# Minibinder variants against an Enterobacteriaceae PAAR domain-containing protein

Target sequence: MKQYTNEFTAQIQASFNEPTFTPEQIASMAESARAIIAEQRETNRLHPVIGIYRFATVGSLTRRGGIVHETNHEAKMQAENGEMMSIALKGDEVVYPDGTTARIATSTGKSKTCKGRGIALVGSKLDNGDEIISTPQSGVMCPVRRGIPFPEDFLADEATA

Starting binder: MKKLTKKEKEAFIELSEASIGNDEMRKKLEKELNRLIFKFYAGKTVKIGGLEIDDFDSTEFFVGISDEFLEKVIKELKS

Predicted complex (target, then binder):
Amino acid sequence: MKQYTNEFTAQIQASFNEPTFTPEQIASMAESARAIIAEQRETNRLHPVIGIYRFATVGSLTRRGGIVHETNHEAKMQAENGEMMSIALKGDEVVYPDGTTARIATSTGKSKTCKGRGIALVGSKLDNGDEIISTPQSGVMCPVRRGIPFPEDFLADEATA
Amino acid sequence: MKKLTKKEKEAFIELSEASIGNDEMRKKLEKELNRLIFKFYAGKTVKIGGLEIDDFDSTEFFVGISDEFLEKVIKELKS
Repeated sequence: MKQYTNEFTAQIQASFNEPTFTPEQIASMAESARAIIAEQRETNRLHPVIGIYRFATVGSLTRRGGIVHETNHEAKMQAENGEMMSIALKGDEVVYPDGTTARIATSTGKSKTCKGRGIALVGSKLDNGDEIISTPQSGVMCPVRRGIPFPEDFLADEATA
Repeated sequence: MKKLTKKEKEAFIELSEASIGNDEMRKKLEKELNRLIFKFYAGKTVKIGGLEIDDFDSTEFFVGISDEFLEKVIKELKS
């Protein structure tokens, strides 16, 4: 299963930060559409995307060799290949080759939840100190914008709160 | 929680109509449309790109948007 990291490639950077429309295309838009495009360009200029956090799913891998385990909750997403994948949430289980387990401890926090639980990311910590390092989907991610902090509970260790 | 302004609704409809049936335009629109979708569905449960999100605000994220989803949102905005 192909795995994707939070590597911030030139292609990803360009897809977020470079203009998407030619001057001719913008000129053909109504005033309201032009205003929205201009606002988004200003945001990208002042607060460019400088990194990403991809959503974790069943099959995401951890630094110490764990795998996010099959879940019974209904949180799913459609991968680029059309296959339905279970999204990993805070509290979901990671299983190691020796049969031991850990739980996902950090997430998107309360600002973005699925079934009341924060969504796990590449970069989420586990309760044993391990970390999710890759995920089997590429299309769904949280961009990091320079100068715009995430909410206080984003990827925050609940043991310290 | 913010609602879309009249201008934002008009922009969403125009940009969405330009993208339906046009893969190149849809790919260009996804980032702009994601931002308007944040506002329209803020504080609601929404299913987009196969995801069901309970509190769709504050943390930006990017997901692919289908023609069928755009048509659904246009219908909701016009009703």

All structures here are computed, and every effect on binding is a prediction that no experiment has tested.

## E60D

Binder loop residue Glu60 packs against target Pro143 and forms a salt bridge with target Arg145. With aspartate, predicted binding is reduced, so the starting design remains the reference.

Asp60 keeps both interactions, but binder Lys31 and Asp54 lose contacts. The shorter side chain may preserve its charge pair by shifting the binder.

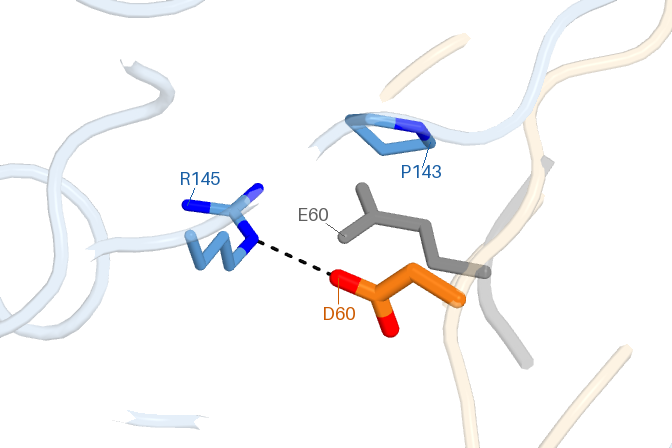
E60D beside target Pro143 and Arg145, with the old side chain gray, the new one orange and target residues blue. In every panel, a dashed line is a polar contact in that particular model; only those that persist from model to model count as bonds in the text.

## E52R

Glu52, on a binder strand, forms a salt bridge with target Lys115. Computed binding goes down sharply with arginine.

No reliable bound arrangement emerges. The charge reversal may be unfavorable near this lysine, whether or not the bridge itself matters.

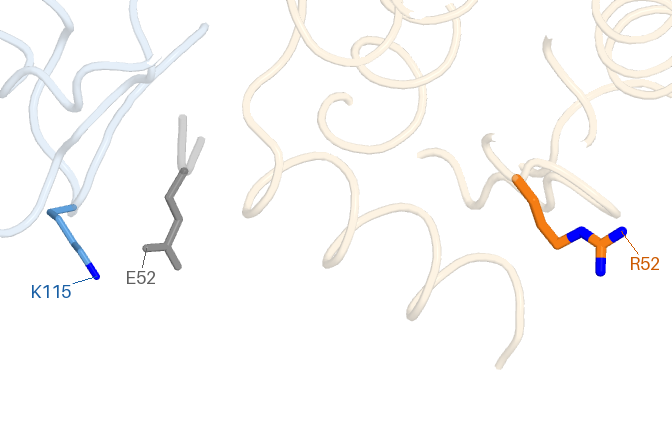
E52R overlaid on the reference pose, with target Lys115.

## L51R

The neighboring binder residue, Leu51, rests against target Phe55, Met77 and Ile87. The arginine variant comes out far behind in the prediction.

Its placement is uncertain, probably because these nonpolar partners cannot compensate for burying a charge.

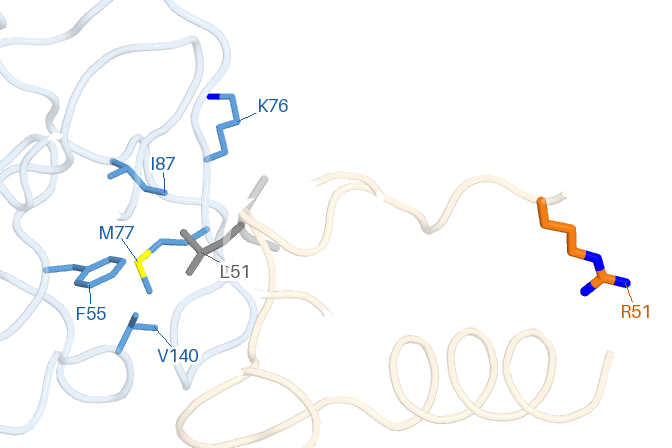
L51R overlaid on the reference pose, with target Phe55, Lys76, Met77, Ile87 and Val140.

## K39T

Lys39, in the binder's second helix, only grazes target Glu39. With threonine, the design is expected to be a much weaker binder.

The complex is poorly defined, which so slight a contact does not explain. Lost long-range attraction or threonine's low helix preference could contribute.

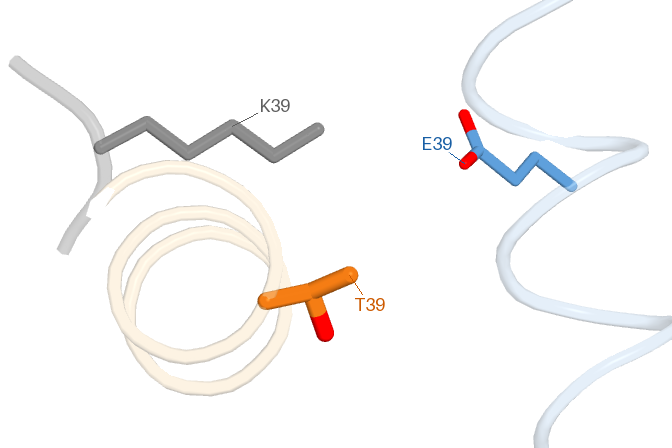
K39T overlaid on the reference pose, with target Glu39.

## A11K

Ala11, in the binder's first helix, nestles against target Ser32, Ala33 and Ile36. Lysine greatly reduces predicted binding.

The variant has no dependable pose. Closely packed helices likely leave too little room for a long, charged side chain.

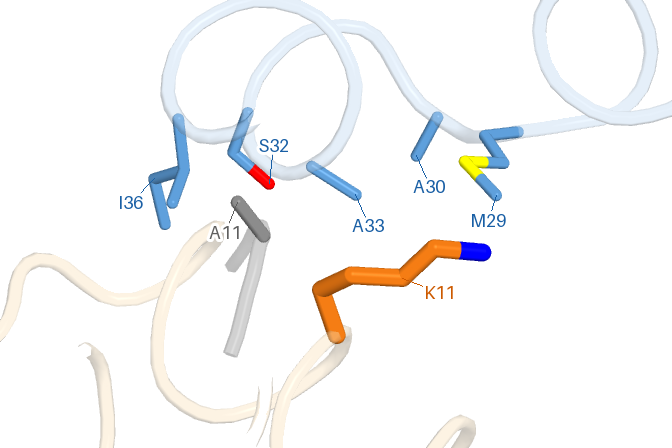
A11K with target Met29, Ala30, Ser32, Ala33 and Ile36.

## I53S

Binder strand residue Ile53 lies against target Lys112. The serine variant is predicted to bind worse.

Its contacts cannot be assigned reliably, but small, polar serine presumably covers the lysine's hydrocarbon stem less well.

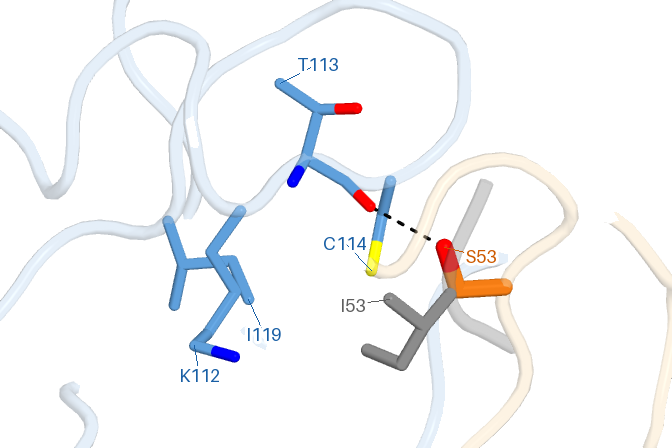
I53S with target Lys112, Thr113, Cys114 and Ile119.

## K72Y

Lys72, in the binder's third helix, makes no consistent contact with the target. Computed binding goes up with tyrosine, and this variant becomes the reference.

Tyr72 makes no steady contact either. Elsewhere, binder Lys28 and Glu32 gain hydrogen bonds to the backbone of target Thr20, while binder Ala11, Leu29 and Lys31 lose contacts. The benefit seems indirect, and its cause is unclear.

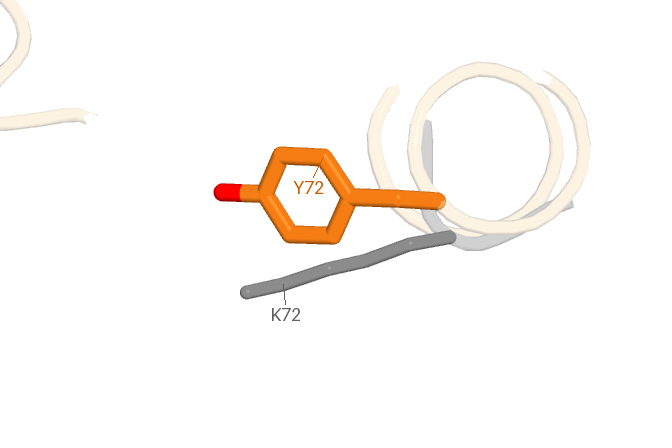
K72Y, with no target residue near enough to draw.

## K31P

Lys31, in the binder's second helix, touches target Ser15. Proline puts the variant far behind the new reference in the prediction.

No clear binding mode results. Proline lacks the backbone hydrogen that helical bonding requires, so it may distort this helix.

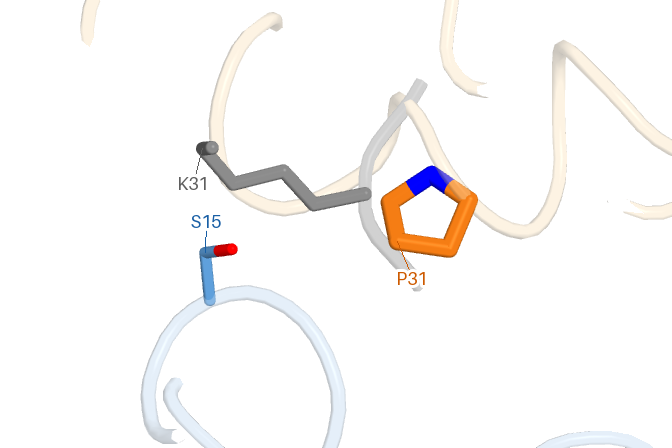
K31P with target Ser15.

## L29K

Binder Leu29, in the same helix, now only brushes target Phe21. The lysine variant is predicted to bind much worse.

Its position on the target is unresolved. Such light contact explains little, though leucine may also support the binder's own packing.

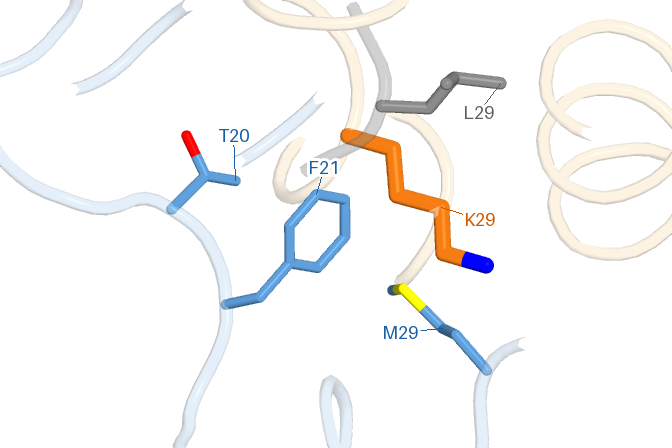
L29K with target Thr20, Phe21 and Met29.

## E52R in the K72Y background

In this reference, binder Glu52 has just a marginal contact with target Cys114. Arginine again reduces predicted binding greatly.

The pose is again unreliable. With no salt bridge to lose here, the added positive charge or bulk is a likelier cause.

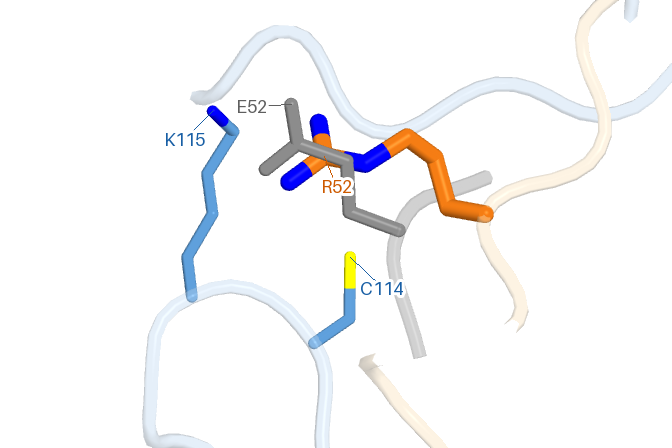
E52R overlaid on the reference pose, with target Cys114 and Lys115.

## F56K

Binder loop residue Phe56 skims target Ser111 and Thr113. Predicted binding is improved by lysine, and the reference becomes K72Y+F56K.

Lys56 forms a backbone-to-backbone hydrogen bond with target Ser111. Binder Asp54 gains a hydrogen bond to target Thr113, and binder Leu51 gains packing against target Met77. Removing a bulky, little-used ring may let the loop settle against the target.

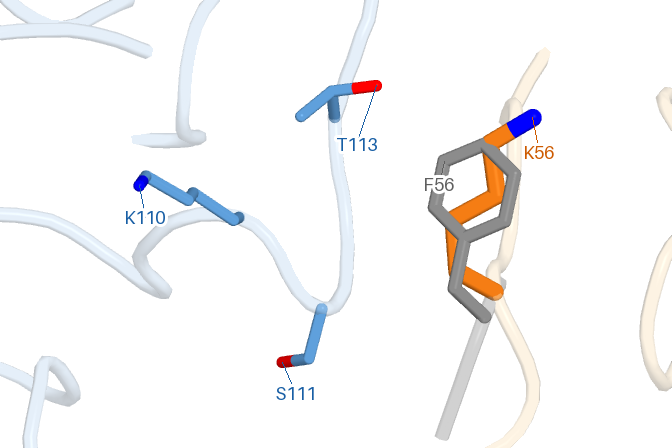
F56K with target Lys110, Ser111 and Thr113.

## K31P in the K72Y+F56K background

Binder Lys31 now both touches and hydrogen-bonds to target Ser15. With proline, computed binding goes down.

This time a pose is defined: Pro31 leans on target Phe16, and the hydrogen bond is gone. Contacts shift along the binder's first and second helices, consistent with helical distortion.

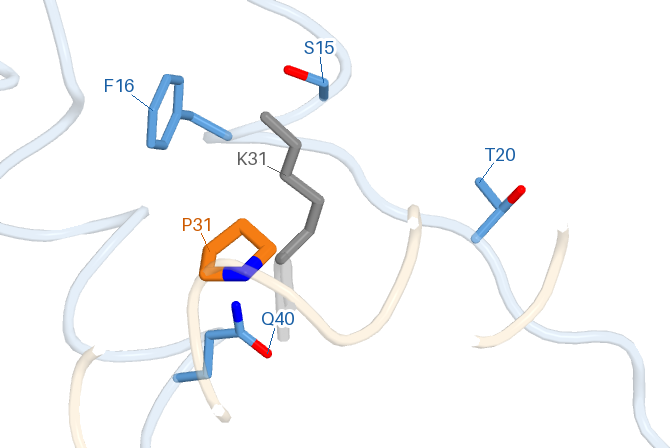
K31P with target Ser15, Phe16, Thr20 and Gln40.

## E60I

Binder Glu60 packs against target Pro143 and Arg145, pairing with the arginine's charge. The isoleucine variant is expected to be a much stronger binder, and the mutation joins the reference.

Ile60 occupies a different site, against target Phe55 and Lys112. Binder Lys31 gains contacts with target Phe16 and Glu18, while binder Ala11 trades target Ala33 and Ile36 for Ser32. Covering nonpolar surface in this adjusted pose plausibly outweighs the lost salt bridge.

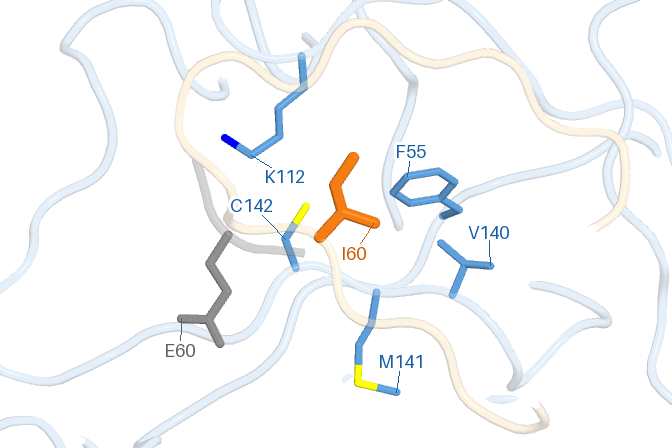
E60I with the earlier binder overlaid on the new pose, showing target Phe55, Lys112, Val140, Met141 and Cys142.

## V63F

Binder loop residue Val63 touches target Gly139, and their backbones share a hydrogen bond. Phenylalanine comes out behind in the prediction.

Phe63 keeps these interactions and also reaches target Ser15, Phe16 and Met141, while binder Thr59 loses contact with target Phe150. The contacts offer no clear explanation, although the larger ring might crowd the site.

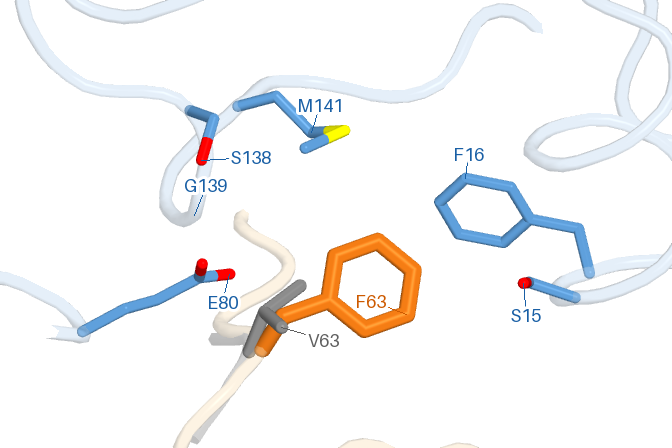
V63F with target Ser15, Phe16, Gly139 and Met141.

## K56A

Binder Lys56 meets target Ser111 through packing and a backbone hydrogen bond. Predicted binding is essentially unchanged with alanine, and the reference keeps lysine.

Ala56 loses the packing but retains the bond. This suggests that F56K helps through the removal of phenylalanine more than through lysine's charge.

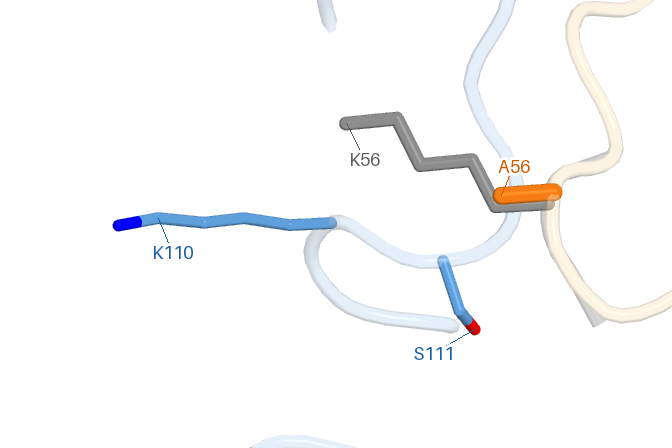
K56A with target Lys110 and Ser111.

## D54S

Binder loop residue Asp54 pairs its backbone with that of target Thr113. Serine leaves computed binding about level and is not carried forward.

Ser54 preserves the hydrogen bond, which probably explains the tolerance even though binder Asp57 and Thr59 lose contacts.

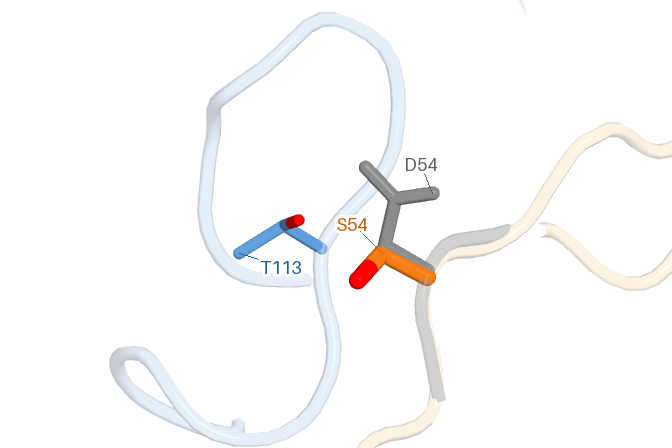
D54S with target Thr113.

## L36E

Leu36, in the binder's second helix, sits against target Ile36. With glutamate, the design is predicted to bind far worse.

No trustworthy pose remains. A carboxylate likely pays heavily for shedding water beside a nonpolar side chain.

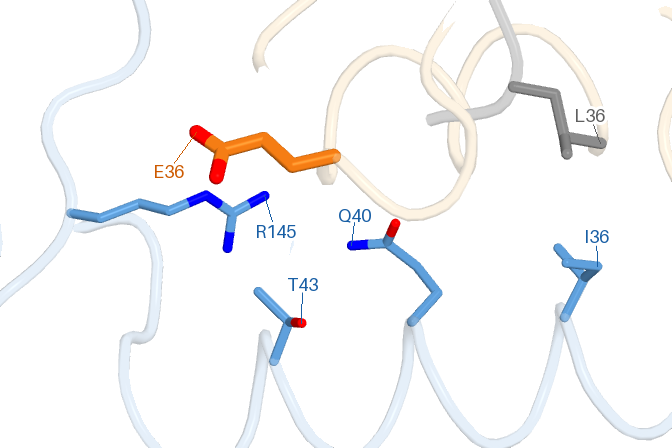
L36E overlaid on the reference pose, with target Ile36, Gln40, Thr43 and Arg145.

## K72Y+F56K+E60I

The best design in the series carries K72Y+F56K+E60I and comes out far ahead of the start in the prediction, with a confidently modeled interface.

Final binder: MKKLTKKEKEAFIELSEASIGNDEMRKKLEKELNRLIFKFYAGKTVKIGGLEIDDKDSTIFFVGISDEFLEYVIKELKS

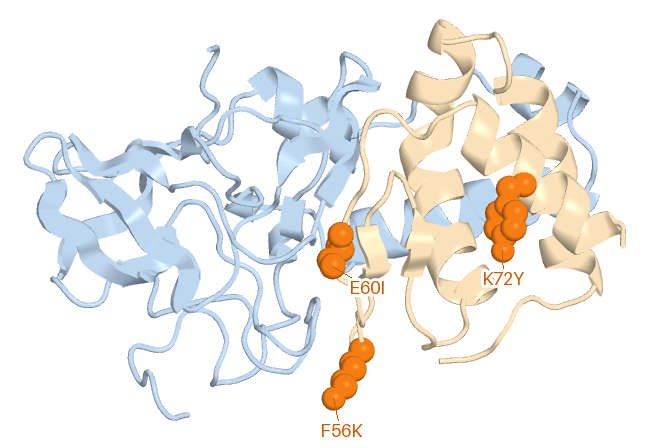
The final complex, with the target pale blue, the binder pale orange and side chains that differ from the start as orange spheres.

## What this target wants from a binder

The predictions favor nonpolar side chains along the binder's strand and following loop. Leu51 covers target Met77 and Ile87, Ile53 meets target Phe55 and Ile119, and Ile60 lies against target Phe55 and Lys112. At position 60, isoleucine is preferred to either acidic residue.

Backbone hydrogen bonds link binder positions 49, 51, 54, 56, 61 and 63 to the target. Position 54 accepts aspartate or serine, and position 56 lysine or alanine, whereas phenylalanine is disfavored at both 56 and 63.

In the binder's helices, the models favor small alanine at 11, leucine at 29 and 36 facing target Phe21 and Ile36, and tyrosine at 72 away from the interface. They argue against lysine at 11 or 29, glutamate at 36, arginine at 51 or 52, and replacing Lys31 with proline or Lys39 with threonine.